Engineer: The target is a chemoreceptor zinc-binding domain-containing protein from Thiomonas, and the binder is an antibody Fv.

Target sequence: MELNFFSATNAHKAWKKRLHDCVSGACSTLDPDTIALDNRCDLGKWLYRILESRPALSTDTQRLFTRLFEEHAAFHRVAADVARQALANQRQEALQQLQGGGEYARISNQVIGTLGELYLKRREFGMD

Starting design: VH: QITLKESGPTLVKPTQTLTLTCTVSGFSLTDFAVHWIRQPPGKALEWLGVIMWIGIHRYNAAFMSRLTITKDNSKNQVVLTMNNMDPVDTATYYCARFGFEGEQFAYWGQGTLVTVSS VL: DIQMTQSPSSLSASVGDRVTITCKASQDISDDLAWYQQKPGKAPKLLIYDASNRYTGVPDRFSGSGYGTDFTFTISSLQPEDIATYFCQQNFLGIATFGQGTKLEIK

Co-folded model of the target and the binder:
């Protein structure tokens, strides 16, 4: 199954708004334990499938996959932590993570950046 | 011919650490993930974890506090280490691999029965 | 965790009978479901992957169907050598969950 890089990037960018809405009291449908799972979103499904059997990859592209896999797992953990803080009425702590310089903002930018680097290498793993 | 073979002790005392080795042939560990799966006598299979071709691992949450999977690509060996064994951990332990086209667990070792008792 | 619920737990049938086994997933797993045969003292053998695709060398009498949460495995004409335990497995991104199995006996 091929990954739609545009959709995956947009889905991960959209998490900021979802978490901000959660901090503002619209958190009734979010489950932090589910958010923490790195294997339920389309990017996670694709990463686990790629890491099952190696495509022909350059060393640089292998490093990008390793980096993305770990950054993506961390993204889900940090997103879950923000949701937990919001549900516990720890609004200031949650907002500090979401704003520039915060842990959520940092890991979100890393995932999106690494996705962009992989997109430039997409022909190595059989994508146009 | 693709083979996987589990080796290690067949009897372990409670609290001891189990170390099992999966020796593979007919493929490279730099190309395929290898999984560990166990089956208690008369019960369902339980997935333990995976080490992916790139060297990253994932563990079943139920076992992750006491489970380690490592590999040596040049020796064609994948090693399972499981701490603090208990009689409920008595099972046949398998290593397994997906098929070439991503067909689920197409290749299995013969399995090794590990009994945990005093 | 995705739970796989298999039914029946055991089944007795005659040679030539059509045998049907079902698996239900606790959530939508698309077609990411496999079926295995396991004989006593042996490792499992993969029969069906992606819900409906026969693995290489698997006889035509074995088939699978389903999508989402409800899956069916069928042996169209039971043979004596088909005595085994059959179980499903979801493979949601390398975290596998197995059904408890259906023990099939020849009457």
């Amino acid at each position: 199954m091929e990954l739609n890089f545009f959709s995956a990037t947009n889905a991960h960018k959209a998490w900021k708004k979802r978490l901000h809405d959660c901090v503002s009291g619209a958190c009734s449908t979010l489950d932090p334990d589910t958010i923490a799972l790195d294997n339920r979103c389309d990017l996670g499904k694709w990463l686990y499938r790629i890491l099952e059997s190696r495509p022909a990859l350059s060393t640089d592209t292998q490093r990008l996959f390793t980096r993305l896999f770990e950054e993506h797992a961390a993204f889900h953990r940090v997103a879950a932590d923000v949701a937990r803080q919001a549900l516990a009425n720890q609004r200031q702590e949650a907002l500090q993570q979401l704003q520039g310089g915060g842990e959520y903002a940092r890991i979100s930018n890393q995932v999106i950046g690494t996705l962009g680097e992989l997109y430039l290498k997409r022909r190595e793993f059989g994508m146009d | 011919q693709i083979t996987l073979k589990e080796s290690g002790p067949t009897l372990v005392k409670p609290t001891q650490t189990l170390t099992l080795t999966c020796t593979v042939s007919g493929f490279s560990l730099t190309d395929f993930a290898v999984h560990w799966i166990r089956q208690p006598p008369g019960k369902a299979l339980e997935w333990l974890g995976v080490i992916m071709w790139i060297g990253i691992h994932r563990y079943n949450a139920a076992f992750m506090s006491r489970l380690t999977i490592t590999k040596d690509n040049s020796k064609n060996q994948v090693v399972l280490t499981m701490n603090n064994m208990d009689p409920v951990d008595t099972a046949t332990y398998y290593c397994a691999r997906f098929g070439f086209e991503g067909e689920q667990f197409a290749y299995w070792g013969q399995g090794t029965l590990v009994t945990v008792s005093s | 965790d995705i739970q796989m619920t298999q039914s029946p737990s055991s089944l007795s049938a005659s040679v030539g009978d059509r045998v049907t086994i079902t698996c239900k997933a606790s959530q939508d797993i698309s077609d990411d479901l496999a079926w295995y045969q396991q004989k006593p003292g042996k490792a499992p053998k993969l029969l069906i992957y992606d819900a409906s695709n026969r693995y290489t060398g698997v006889p035509d009498r074995f088939s699978g169907s389903g999508y989402g949460t409800d899956f069916t495995f069928t042996i169209s004409s039971l043979q004596p050598e088909d005595i085994a335990t059959y179980f499903c497995q979801q493979n949601f991104l390398g975290i596998a969950t197995f059904g408890q199995g259906t023990k099939l006996e020849i009457k």

How does the antibody sit on it?

Analyst: All poses and effects here come from scoring the interfaces of predicted structures, not from measurement. Numbering is sequential along each chain.

CDR-H1 lies along target E52, S53 and R54, where a helix gives way to a loop. CDR-H2 covers target Y48, L51 and F69, with heavy W53 reaching into that loop. CDR-H3 touches target E52, while the light chain meets target N39, R40, K45 and Y48. This design is the template until a better mutant takes its place.

Engineer: What does heavy F98→E do in CDR-H3?

Analyst: Predicted affinity decreases sharply. The phenylalanine rests against target E52, so a glutamate probably puts two negative charges together while removing nonpolar cover. That is an inference, since the mutant has no reliable pose.

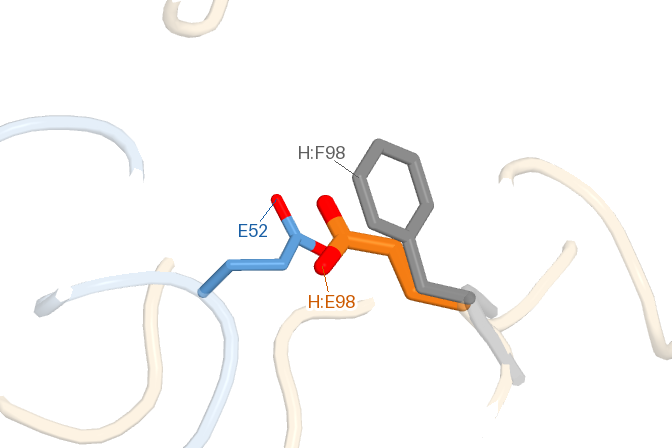
Heavy F98→E is overlaid on the template's pose beside target E52, with the old side chain gray, the new one orange and the target blue. Only one of the repeated predictions is pictured each time, with dashes for its possible hydrogen bonds; the text counts only contacts that most of the models share.

Engineer: And heavy A33→S in CDR-H1?

Analyst: It is predicted to bind more weakly. The alanine touches target E52, and their backbones share a hydrogen bond. Serine could keep that bond, so its hydroxyl may be a poor fit for the space, though its placement is uncertain.

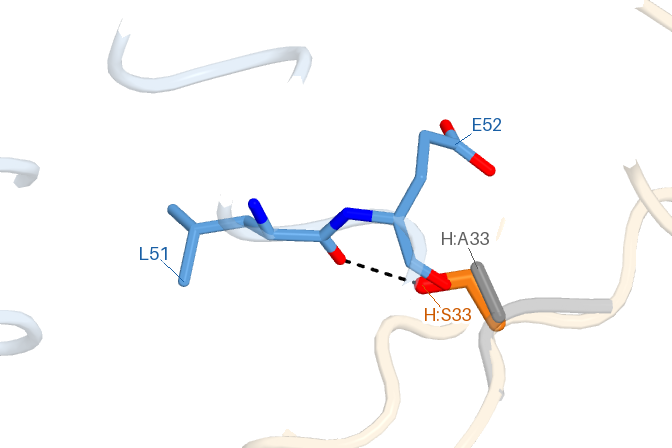
Heavy A33→S is shown with target L51 and E52.

Engineer: What about heavy H35→N, in the same loop?

Analyst: Computed binding goes down a long way. The histidine lies against target E52 and hydrogen-bonds to it. Asparagine is also polar, but shorter, and may fail to reach. There is no dependable pose to confirm this.

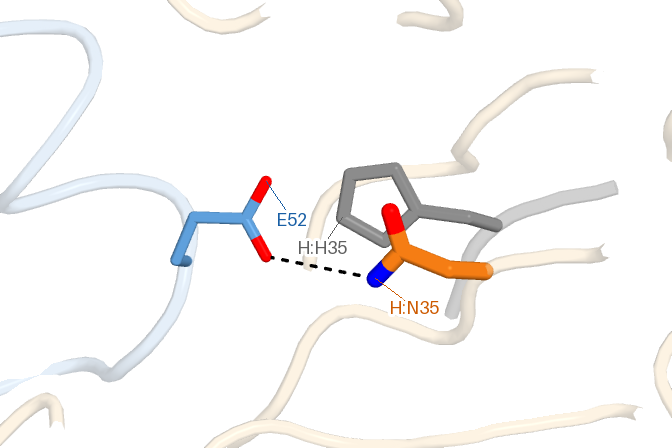
Heavy H35→N is shown with target E52.

Engineer: How does light L93→K fare in CDR-L3?

Analyst: It is predicted to be neutral, so the template stays. Leucine touches target N39, K45 and Y48, whereas lysine keeps only the last. Heavy H35 and W53 also lose some packing. The contacts do not explain why these losses cost so little.

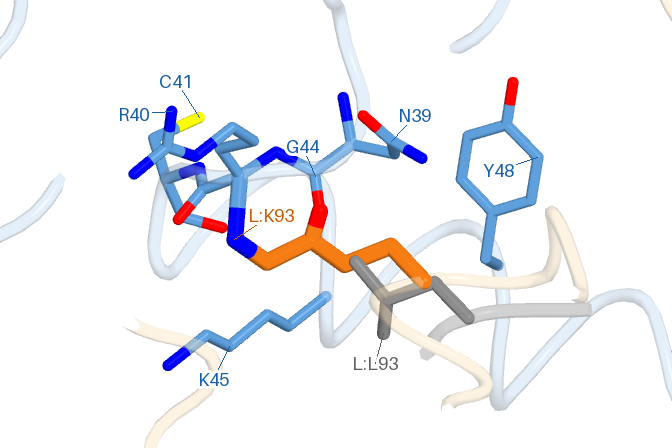
Light L93→K is shown among target N39, R40, K45 and Y48.

Engineer: Suppose heavy M52→T, heavy R58→S and light F92→I come together.

Analyst: That mutant is far inferior by the score. In the template, heavy M52 and R58 both lean on target Y48 and F69, the arginine hydrogen-bonds to that tyrosine, and light F92 meets target R40. Smaller side chains plausibly leave these surfaces uncovered, but the pose is unresolved and no single replacement can be blamed.

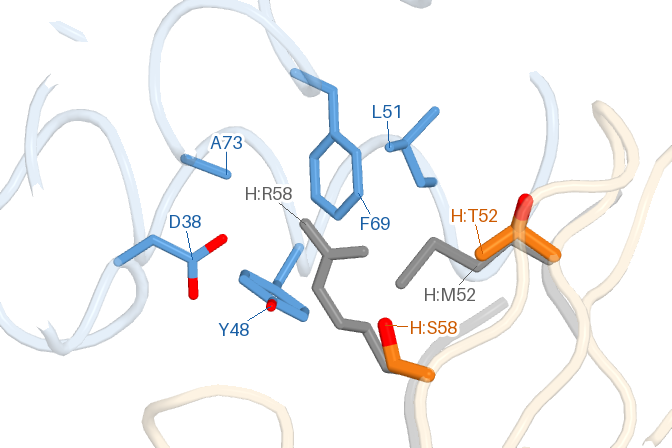
Heavy R58→S and M52→T are overlaid on the template's pose near target D38, Y48, L51 and F69.

Engineer: What about heavy H35→N with heavy R58→M and light D32→E?

Analyst: The combination is predicted to be strongly deleterious, and it yields no trustworthy pose. Heavy H35→N is already costly alone. Methionine at heavy 58 also lacks arginine's hydrogen-bonding group for target Y48, while light D32 has no stable contact to lose.

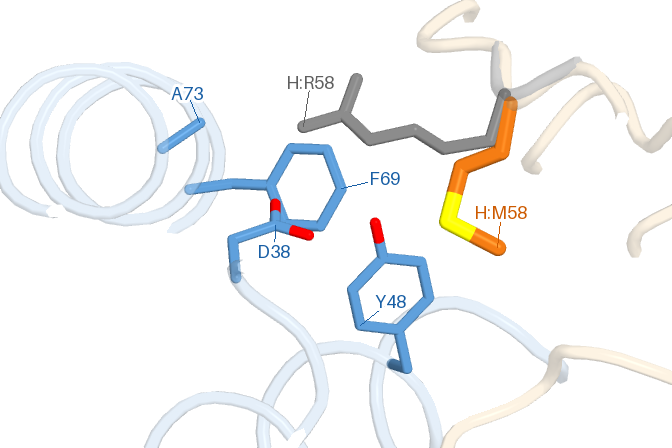
Heavy R58→M is overlaid on the template's pose near target D38, Y48, F69 and A73.

Engineer: What happens with heavy F98→M?

Analyst: Predicted affinity increases, and this mutant becomes the template. Methionine sits against target E52 just as phenylalanine does. With the partner unchanged, one possible reason is that a flexible, uncharged chain fits there more comfortably than a rigid ring.

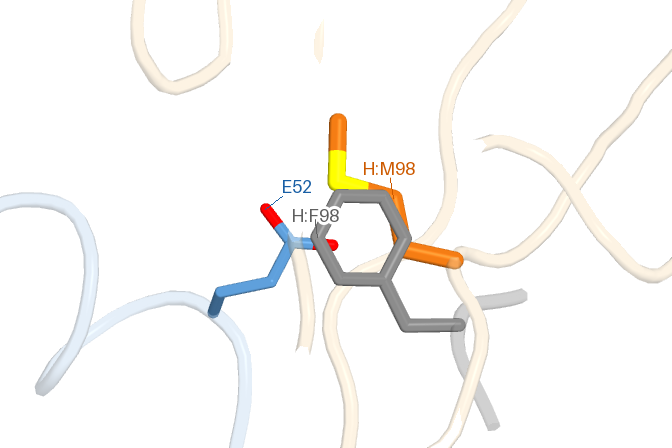
Heavy F98→M is shown with target E52.

Engineer: And heavy I54→S, R58→V and M98→H together?

Analyst: Computed binding goes down steeply. In this template, heavy R58 forms salt bridges with target D38 and E70 and still bonds to target Y48, none of which a valine side chain can do. Heavy I54, at target Q62, and heavy M98, at target E52, both become more polar. Any of these could contribute, and the new contacts cannot be assigned.

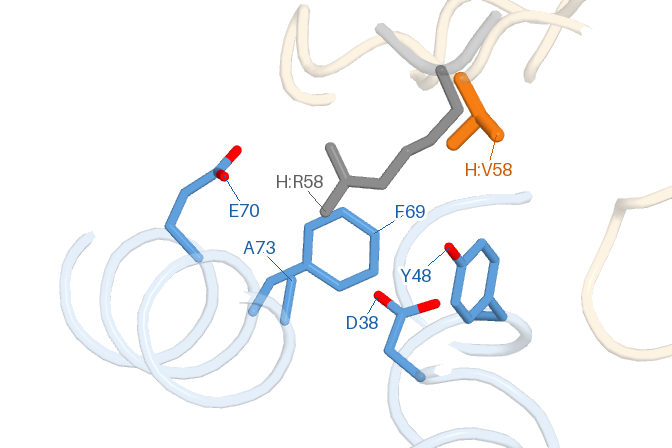
Heavy R58→V is overlaid on the template's pose among target D38, Y48, F69 and E70.

Engineer: How about heavy A33→H, I56→L and G102→H?

Analyst: The mutant is predicted to bind much more weakly, with no settled pose. Histidine may crowd target E52 where heavy A33 fits closely, in keeping with the serine result. However, leucine reshapes the side chain facing target T66 and F69, and losing heavy G102 could alter CDR-H3, although that glycine has no lasting target contact.

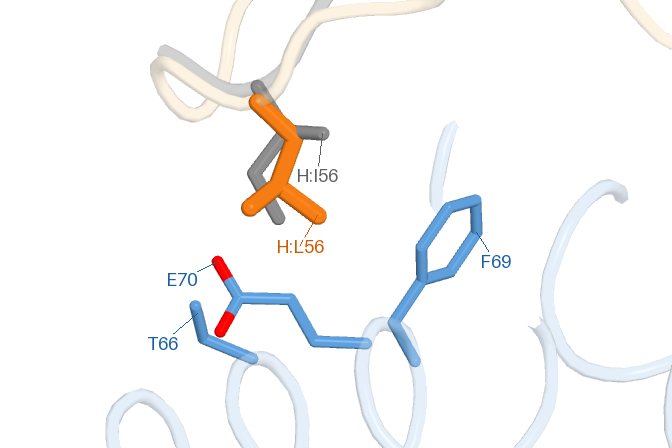
Heavy I56→L is shown with target T66, F69 and E70.

Engineer: What comes of heavy W53→Y, heavy E103→D and light F92→Y?

Analyst: Predicted affinity decreases greatly. Heavy W53 hydrogen-bonds to the backbone of target I50 and L51 and spreads over the adjoining loop. Heavy E103 forms a salt bridge with target R49, and light F92 touches target R40. Each replacement looks conservative but changes reach or shape, and without a firm pose the cause stays open.

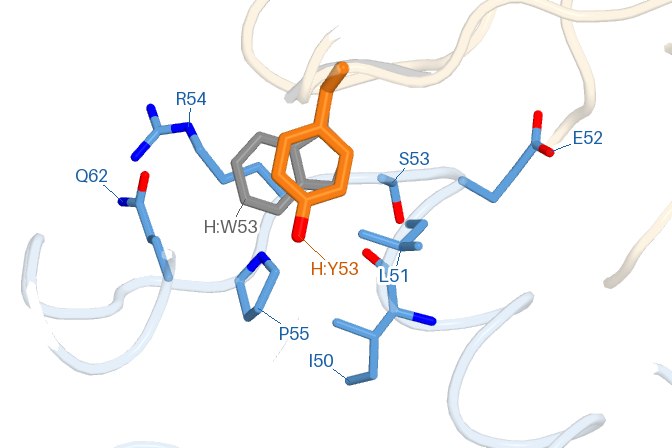
Heavy W53→Y is overlaid on the template's pose along target I50 to P55 and Q62.

Engineer: What does light L93→Y do?

Analyst: Computed binding goes up by a large margin, making this the template, with heavy M98 retained. Leucine touches target K45 and Y48. Tyrosine stays against target K45, lies on and hydrogen-bonds to target R49, and makes a backbone hydrogen bond to target N39. A ring with a polar tip seems to suit these long basic side chains better than leucine or lysine does.

The surroundings adjust too. Light D32 gains a salt bridge with target K45, and heavy W53 and light F92 reach target E52. The heavy chain gives up its salt bridges to target E70 and R49.

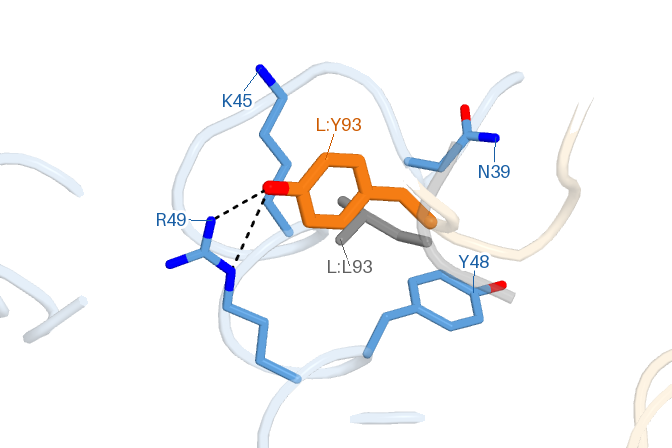
Light L93→Y is shown with target N39, K45, Y48 and R49.

Engineer: And heavy T30→R, heavy I54→V and light D32→Y?

Analyst: Together they are far inferior by the score. Heavy 30 keeps its backbone bond to target R54, and the valine contacts target L51, which isoleucine only grazes. Light 32 trades its salt bridge with target K45 for contact with target M1, while light Q27 loses its bond to target R40. Those polar losses may matter, but the replacements are not separated.

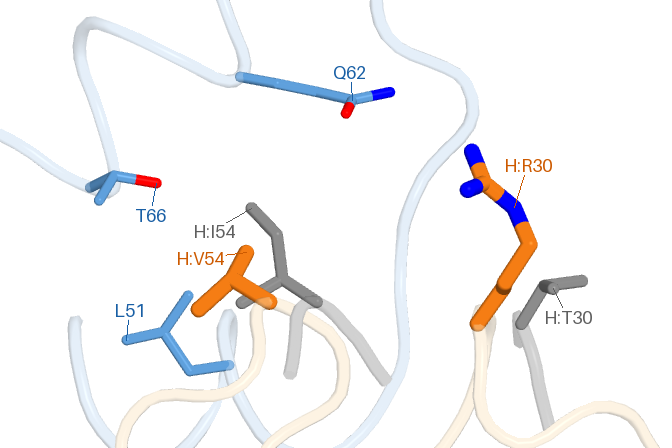
Heavy I54→V and T30→R are shown with target L51, Q62 and T66.

Engineer: What about heavy W53→Y alone?

Analyst: It is predicted to be highly deleterious. Tyrosine still covers target L51 through R54, but loses the hydrogen bonds to the backbone of target I50 and L51, along with contact at target P55 and Q62. Neighbouring heavy M52 and I54 gain packing without making up the loss. Tryptophan's ring NH and broader surface probably both matter.

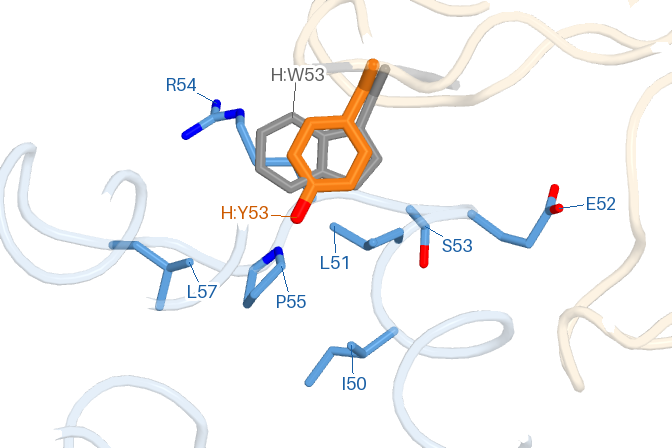
Heavy W53→Y is shown along target I50 to P55 and L57.

Engineer: How do light F92→L, G94→A and I95→V fare?

Analyst: The mutant is predicted to bind far more weakly. Light F92 now rests on target Y48 and E52, whereas leucine merely brushes target N39 and K45. Alanine gains contact with target Y48, and valine, like isoleucine, only skims target N39. The light D32 salt bridge also disappears. The missing ring or an altered loop shape could be responsible.

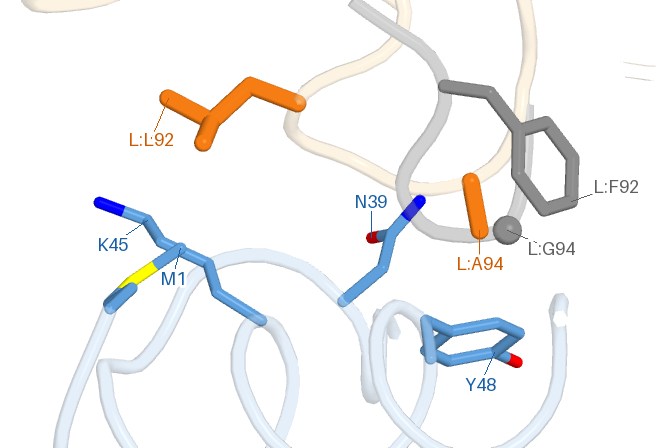
Light F92→L and G94→A are shown near target M1, N39, K45 and Y48, with the template overlaid on the mutant's pose.

Engineer: What does heavy F100→D do in CDR-H3?

Analyst: Computed binding is essentially unchanged, and the template stays. Phenylalanine has no consistent target contact, and aspartate only grazes target S53. A large chemical change seems tolerable at the edge of the interface.

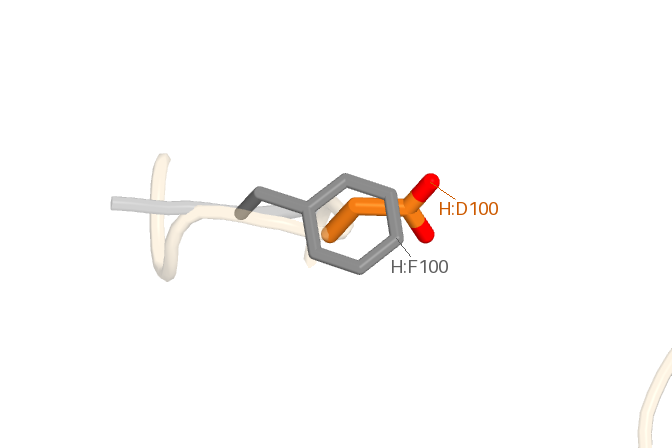
Heavy F100→D is shown with no target residue close enough to draw.

Engineer: And light I29→A in CDR-L1?

Analyst: Predicted affinity decreases. Neither side chain keeps contact with the target, yet light F92 comes off target E52 while heavy E103 regains its salt bridge with target R49. The effect appears indirect, perhaps because isoleucine supports the light-chain loops from beneath.

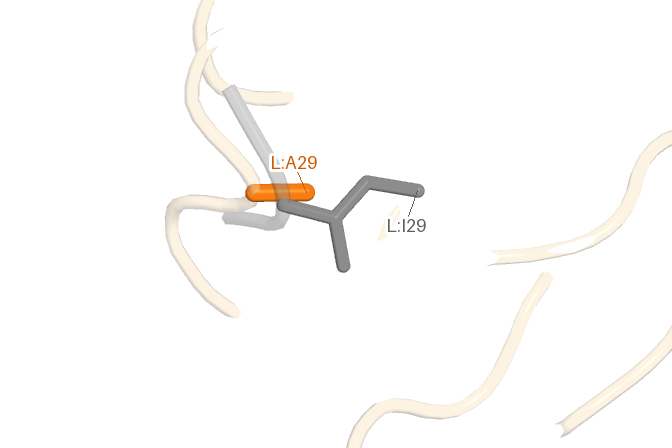
Light I29→A is shown with no target residue in drawing range.

Engineer: What about heavy M52→L, H57→A and M98→L?

Analyst: This mutant is superior by the score and becomes the template. Heavy 52 moves from target Y48 and L51 to target L51 and F69. Heavy 98 stays against target E52, and heavy 57 has no regular contact before or after. Heavy W53 adds a backbone-to-backbone bond with target L51 and exchanges target P55 for L57, while the light D32 salt bridge is lost. Better seating of CDR-H2 is plausible, but the credit belongs to the set.

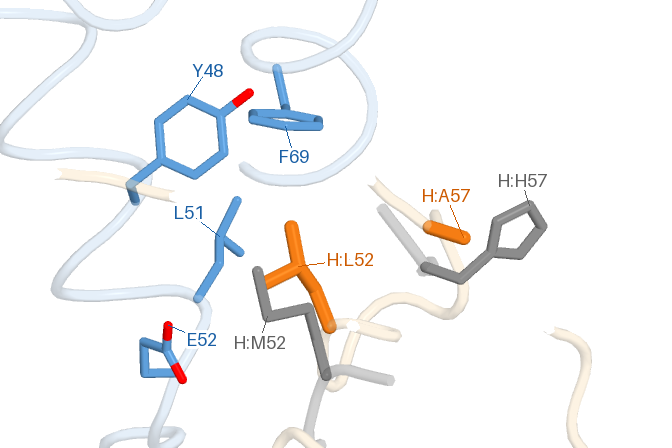
Heavy M52→L and H57→A are shown with target Y48, L51, E52 and F69.

Engineer: Which design ranks highest overall?

Analyst: That latest template, with this sequence: VH: QITLKESGPTLVKPTQTLTLTCTVSGFSLTDFAVHWIRQPPGKALEWLGVILWIGIARYNAAFMSRLTITKDNSKNQVVLTMNNMDPVDTATYYCARLGFEGEQFAYWGQGTLVTVSS VL: DIQMTQSPSSLSASVGDRVTITCKASQDISDDLAWYQQKPGKAPKLLIYDASNRYTGVPDRFSGSGYGTDFTFTISSLQPEDIATYFCQQNFYGIATFGQGTKLEIK

It differs from the start by heavy M52→L, H57→A and F98→L, plus light L93→Y. It is predicted to bind much more tightly than the start, and its interface is modelled with confidence.

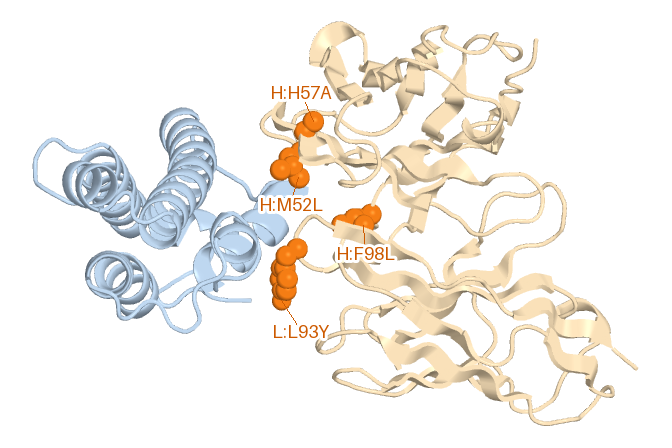
The whole final complex shows the target in pale blue and the binder in pale orange, with side chains that differ from the start as orange spheres.

Engineer: So what does this target want from a binder?

Analyst: The predictions favor a close fit around target E52: a small alanine at heavy 33, a hydrogen-bonding histidine at heavy 35, and a nonpolar chain such as methionine or leucine at heavy 98. Beside these, heavy W53 bonds to the backbone of target I50 and L51, while heavy T30 and D31 hold target R54.

Aliphatic side chains at heavy 52, 54 and 56 cover the patch around target L51 and F69. Heavy R58 pairs with target D38 and Y48, although its replacements are only seen in combinations. On the light chain, tyrosine is favored at 93, against target K45 and R49.

The predictions argue against glutamate at heavy 98, serine at heavy 33, asparagine at heavy 35, tyrosine at heavy 53 and alanine at light 29. Every combination that replaces heavy R58 or light F92 also fares much worse, so the cautious choice is to keep both.